Target, Enterocin A Immunity from Leuconostoc fallax: MNKKDTALFSAIDIAYNDPDVKDNADLARILLNSAKALENGVNRQTIKTKLNNAIVGYSLTHNMKLPAAIVKLHQIISPSAEFSRGIPAIGQWLSR

Starting nanobody, numbered sequentially along the chain: QVQLVESGGGSVQPGGSLRLSCVVSGYTYRLFIVGWFRQVPGKGLEWVSGILWNGGTTYYADSVKGRFTISQDNAKNTVYLQMNSLKPEDTAMYYCAALITPPYTGSLKEYWGKGTQVTVSS

The predicted pose of the binder on its target:
Amino acid sequence: MNKKDTALFSAIDIAYNDPDVKDNADLARILLNSAKALENGVNRQTIKTKLNNAIVGYSLTHNMKLPAAIVKLHQIISPSAEFSRGIPAIGQWLSR
Amino acid sequence: QVQLVESGGGSVQPGGSLRLSCVVSGYTYRLFIVGWFRQVPGKGLEWVSGILWNGGTTYYADSVKGRFTISQDNAKNTVYLQMNSLKPEDTAMYYCAALITPPYTGSLKEYWGKGTQVTVSS
């Protein structure tokens, strides 16, 4: 794995080993699937996108409950729009 | 002292439309996720729709896809739920909820509104 892949893997591993995540079967599965995909050579940005969607989906289907360790992981893999350097076609000026 | 206030509920006939609003007052540093939920008395809470505040990515339960649209107005800390083609089974108390990070902690906290009633009947 390259340096960026290793950093992503490490961030996932830190979240996975948090007590509030490790004992949560649904969250543990989400993180393990992302780690396996990264080891199998899946594109890092694809993994970040899928992981973010799974985290949001978990929160929404669990009455807005989300462990702090998962919030930290989300912030690492998907910085806020204020931190984005690209020009998204529907970026912050299209905040619907 | 964060508060979520829903409005826009009411009674409509099948096929009608309503627009719900959720205003977040007492704004903190970061809204993360805002969602709409609904509950029929005697049943569990059902997730309806959600929006990721930064970037504005939207999410919908299968039962409402194509009929409901969630949107946001960042300047007013407001989330909307446009409900079209309403059916009697959409009758419920609708709640908004938000995950918010207070300015001086890293902890997320969920906040819930008191709800607004939607009734779809002849």

All structures here were computed, and every statement about binding is a prediction from the modeled interface, not a measurement.

## Variant 1: position 59

Swapping the binder's Y to K at position 59, in CDR2, was expected to reduce affinity sharply. Y59 had hydrogen-bonded to target N53 and rested against V56 and L60. With lysine, no reliable binding arrangement emerged, perhaps because a flexible, charged chain covered those hydrophobic residues poorly. The starting design remained the incumbent.

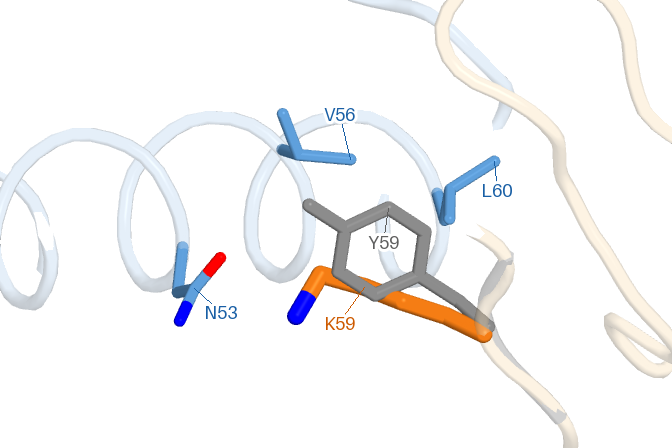
Y to K at position 59, overlaid on the earlier pose near target N53, V56 and L60, with the old side chain gray, the new orange and the target blue. Dashes in these pictures mark polar contacts in a single prediction; the text goes by what most predictions agree on, which may be fewer bonds.

## Variant 2: position 50

With G to K at position 50, also in CDR2, predicted affinity fell steeply. The glycine had just grazed target L60, and the lysine variant could not be placed with confidence. There was probably little room for a long, charged side chain, and G50 stayed.

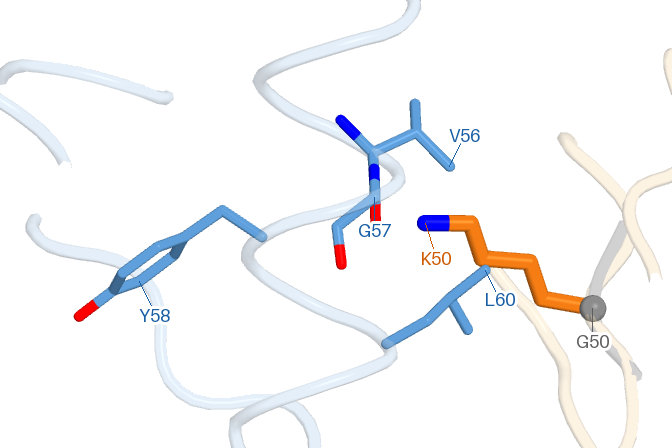
G to K at position 50, overlaid on the earlier pose near target V56, G57 and L60.

## Variant 3: position 32

F to V at position 32, in CDR1, was expected to enhance affinity. The ring had lain against target L66 and H74, whereas valine only brushed V56 and H74. The binder repositioned, bringing its L45 against target N63 and its L108 against H74, while Y59 lost its hydrogen bond. The benefit may have come from this new seating. The variant became the incumbent.

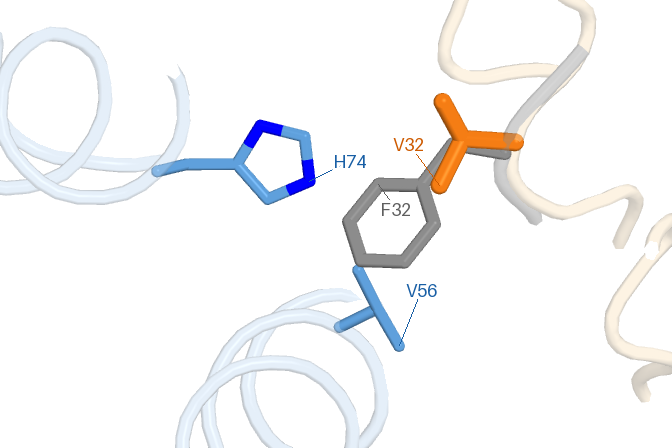
F to V at position 32 near target V56 and H74, with the old binder overlaid on the new pose.

## Variant 4: position 110

Expected affinity rose with E to P at position 110, in CDR3. Glutamate had contacted target M64 and formed a salt bridge with K65, while proline barely reached M64. Lost contacts did not explain a gain, though proline's constrained backbone may have steadied the loop. P110 was carried forward.

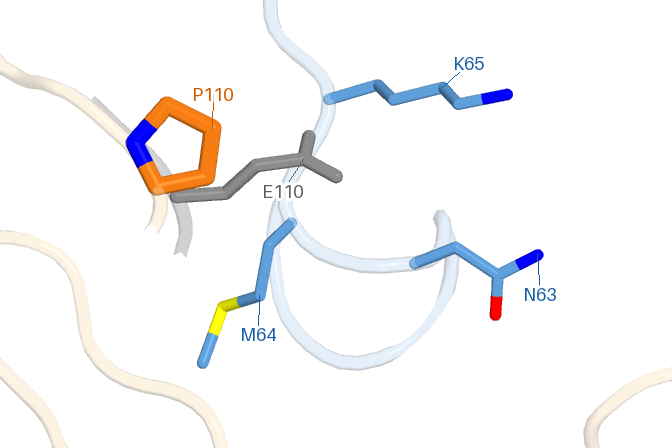
E to P at position 110 beside target N63, M64 and K65.

## Variant 5: position 99

L to F at position 99, in CDR3, brought a large drop in predicted affinity. Leucine had sat against target M64, and phenylalanine left no dependable model of the complex. Both are hydrophobic, so the likelier problem was the ring's size and shape. The incumbent kept L99.

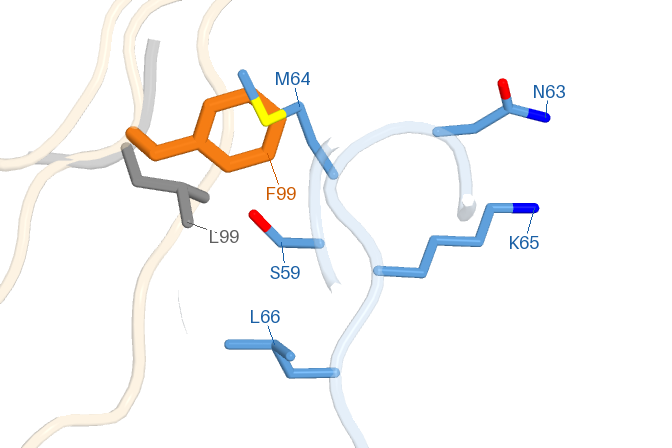
L to F at position 99, overlaid on the earlier pose near target S59, M64 and L66.

## Variant 6: position 110

Changing P to V at position 110 was expected to reduce affinity greatly. Valine made fuller contact with target M64, but the binder moved: its W112 left M64 and its S107 lost a hydrogen bond to target Q75. A closer local contact apparently came at the expense of the wider fit, and proline stayed.

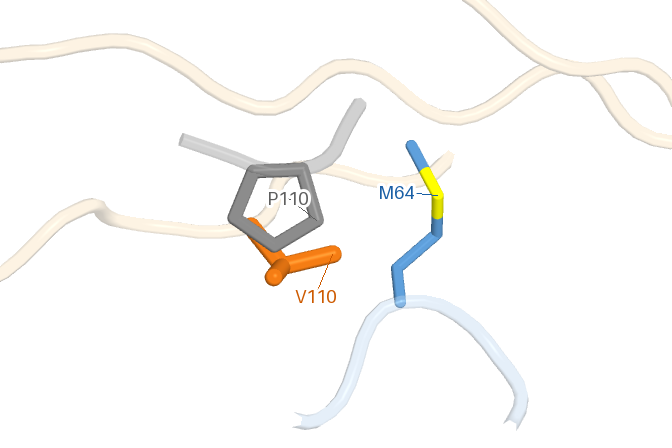
P to V at position 110 beside target M64.

## Variant 7: position 104

Y to R at position 104, in CDR3, left expected affinity essentially unchanged. Neither side chain held a consistent contact with the target, so the added charge presumably found no partner. The incumbent stood.

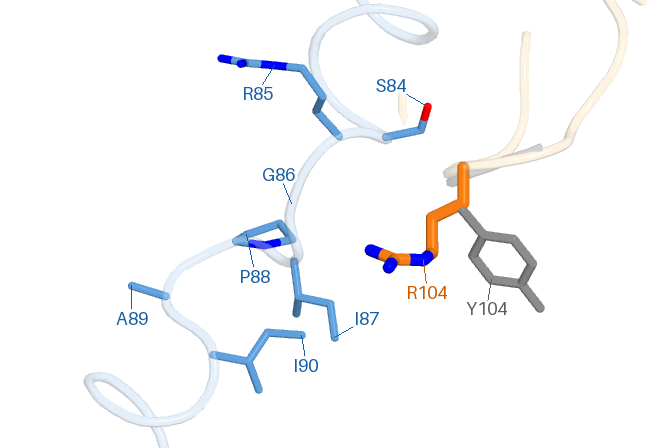
Y to R at position 104 near target residues S84 through I90.

## Variant 8: positions 103 and 110

Together, P to A at position 103 and P to D at position 110 made little difference to predicted affinity. Position 103 had no lasting target contact either way. Aspartate met target M64 and restored the salt bridge to K65, but the binder shifted and its T105 and S107 lost hydrogen bonds to target Q75. Gains and losses may have canceled, and neither swap was kept.

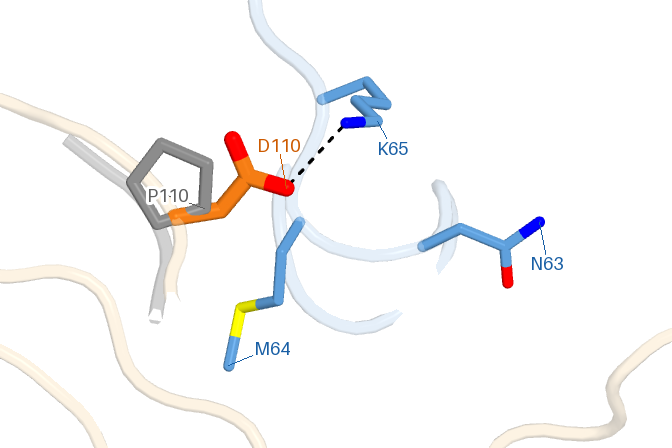
P to D at position 110 beside target N63, M64 and K65.

## Variant 9: position 33

Predicted affinity held about level after I to G at position 33, in CDR1. Isoleucine had pressed against target V56 and L60, which glycine only skimmed. As the binder resettled, its W47 traded packing against L60 for a hydrogen bond to that residue's backbone, and its L99 reached L60. Such rearrangements may have compensated for the missing side chain. The incumbent retained I33.

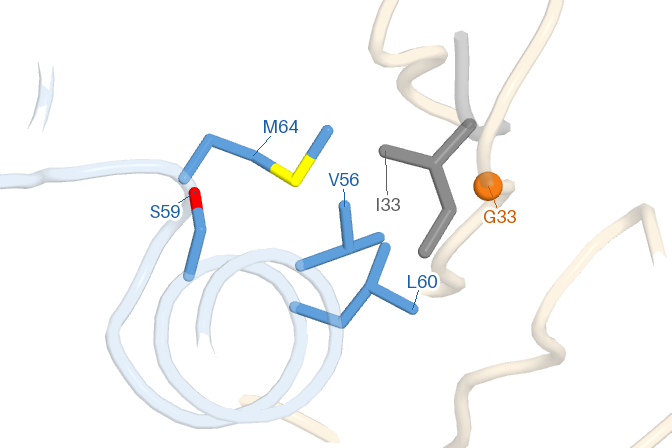
I to G at position 33 near target V56, L60 and M64.

## Variant 10: position 52

The swap of L to F at position 52, in CDR2, was expected to reduce affinity. Both residues lay against target N53 and V56, so the contacts offered no clear explanation. The rigid ring may simply have fitted less comfortably. L52 was retained.

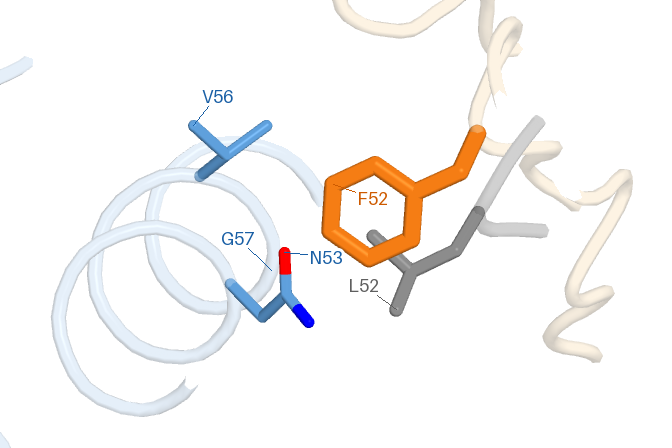
L to F at position 52 beside target N53, V56 and G57.

## Variant 11: position 26

No appreciable change in affinity was predicted for G to K at position 26, in CDR1. Neither residue engaged the target, and away from the interface lysine could probably extend into solvent. The swap was not adopted.

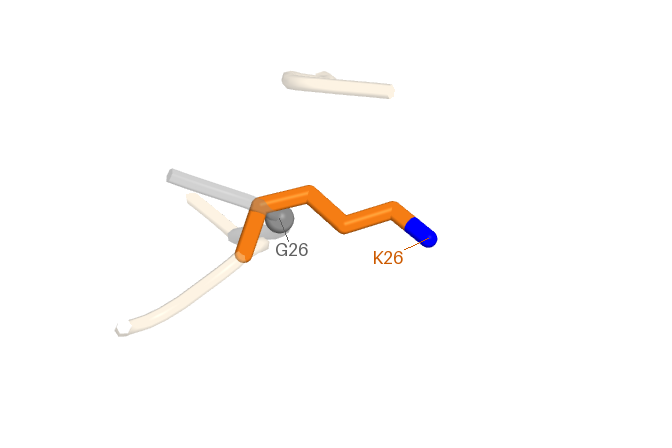
G to K at position 26, with the old binder overlaid on the new pose and no target residue close enough to draw.

## Variant 12: positions 33 and 102

Pairing I to G at position 33 with P to G at position 102, in CDR3, was expected to leave affinity much the same. G33 again loosened contact with target V56 and L60, and binder W47 again bonded to the L60 backbone. Position 102 had no steady partner before or after. Since G33 alone had been neutral, the second swap seemed to add little, and the incumbent stood.

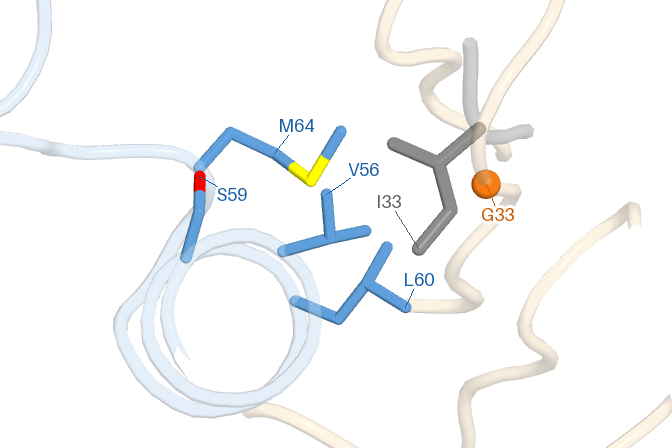
I to G at position 33 near target V56, S59, L60 and M64.

## Variant 13: position 29

Y to V at position 29, in CDR1, scarcely moved predicted affinity. Tyrosine had lightly touched target S80 and A81, and valine made no regular contact. That peripheral contact apparently contributed little in this incumbent, which kept Y29.

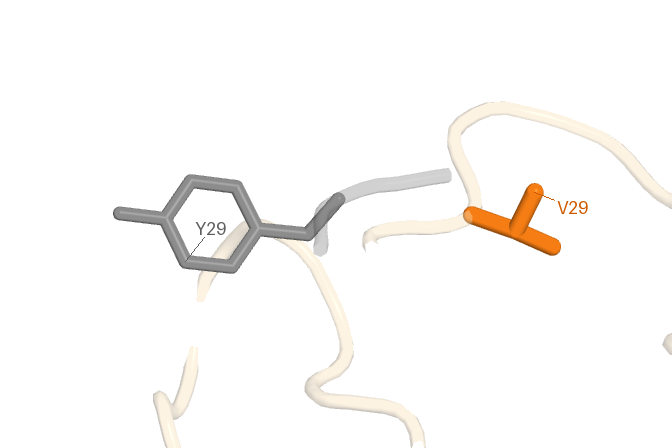
Y to V at position 29, with the old binder overlaid on the new pose and no target residue near enough to show.

## Variant 14: positions 32 and 33

V to F at position 32, combined with I to A at position 33, was expected to enhance affinity. Where valine had brushed target V56 and H74, the restored ring nestled among N52, V56, H74 and S78. Alanine gave up V56 but kept L60. The binder shifted, with its L45 backbone hydrogen-bonding to target N63 and its W47 to the L60 backbone.

A smaller neighbor may have let the ring settle differently than it had beside I33, though neither swap was tested alone in this incumbent. Both were carried forward.

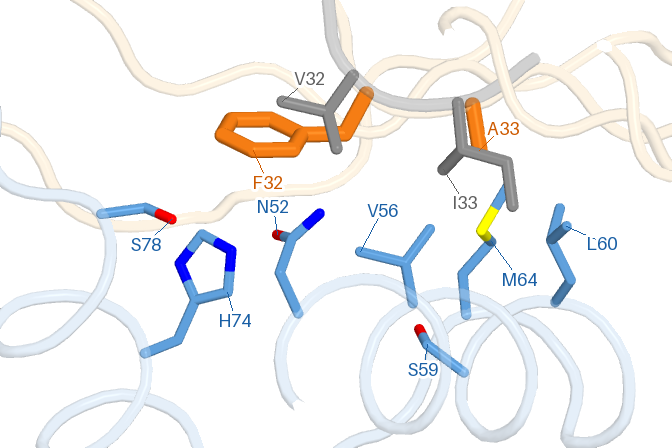
V to F at position 32 and I to A at position 33 among target N52, V56, L60, H74 and S78.

## Variant 15: position 55

Expected affinity was about the same with G to D at position 55, in CDR2. Glycine had made no stable contact, whereas aspartate grazed target N53, and binder N54 gained a hydrogen bond to that residue. Exposed polar contacts compete with water, which may explain the lack of benefit. G55 stayed.

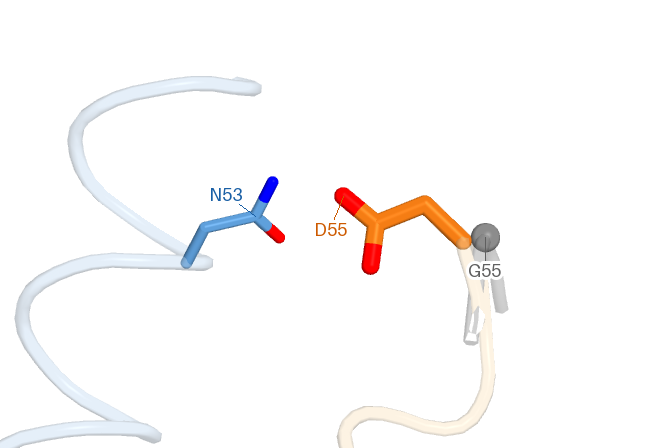
G to D at position 55 beside target N53.

## Variant 16: position 99

For L to Y at position 99, the prediction was a severe reduction in affinity. Leucine had contacted target V56 and M64. Tyrosine formed hydrogen bonds to S59 and the M64 backbone, but the binder moved and its F32 lost target N52 and S78. As with phenylalanine, a ring here seemed to disturb the fit. The incumbent kept leucine.

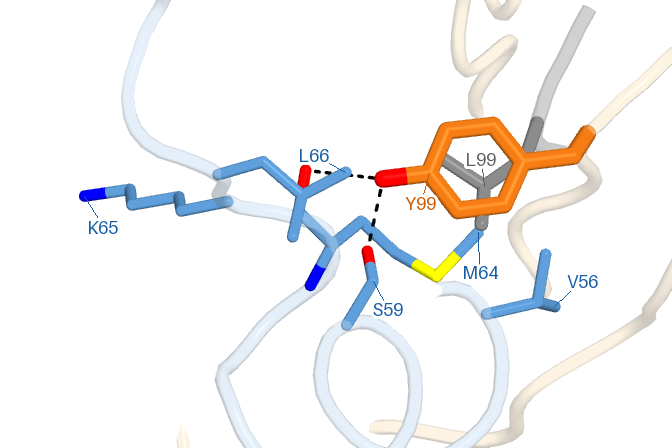
L to Y at position 99 near target V56, S59 and M64.

## Variant 17: position 50

G to F at position 50 was expected to reduce affinity markedly. Glycine had lain just within reach of target L60, and phenylalanine yielded no trustworthy placement. Charged and aromatic replacements had now fared alike, suggesting that bulk was the obstacle. The swap was discarded.

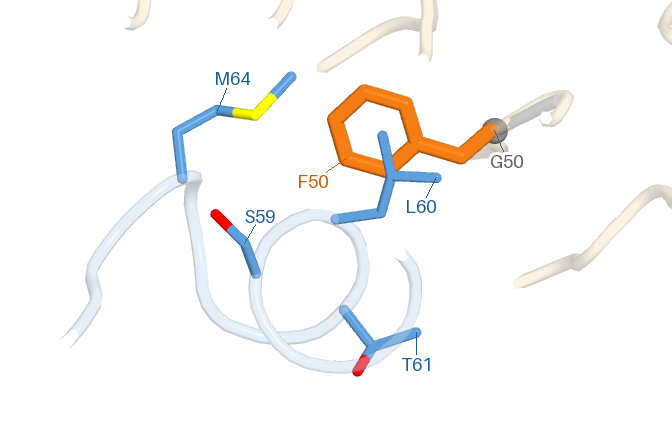
G to F at position 50, overlaid on the earlier pose near target S59, L60 and T61.

## What the predictions favored

The best design was variant 14: QVQLVESGGGSVQPGGSLRLSCVVSGYTYRLFAVGWFRQVPGKGLEWVSGILWNGGTTYYADSVKGRFTISQDNAKNTVYLQMNSLKPEDTAMYYCAALITPPYTGSLKPYWGKGTQVTVSS

With F32 restored, it differed from the start only by I to A at position 33 and E to P at position 110. Its interface was confidently modeled and its predicted affinity far higher.

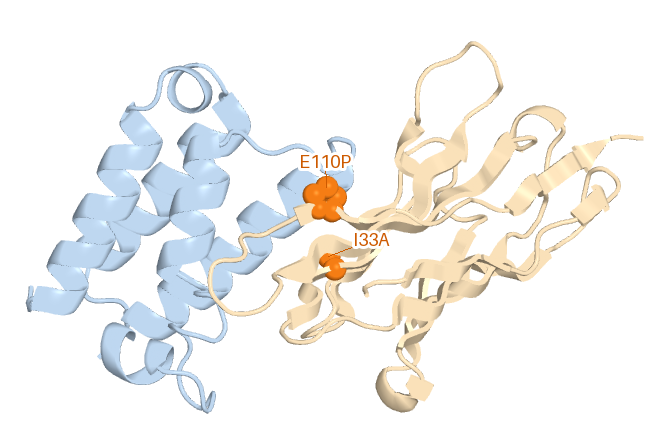
The final complex, with the target pale blue, the binder pale orange and side chains differing from the start as orange spheres.

The predictions favored close, largely hydrophobic coverage of target V56, L60 and M64. Binder F32, paired with a small A33, spanned target V56 and H74, and binder L108 also met H74. Binder W47 and Y59 lay against target L60, while F37, A97, L99, P110 and W112 gathered around target M64. Hydrogen bonds from binder L45 and W47 supported this core, and Y29 added others at the edge, to target P79 and S84.

Among the side chains tried, the predictions preferred glycine at 50, leucine at 52 and 99, and tyrosine at 59. At 110 they favored proline over glutamate or valine, and a salt bridge to target K65 was unnecessary. They argued against bulk at 50, aromatic rings at 52 or 99, and lysine at 59, while charges added at 26, 55 or 104 offered no clear advantage.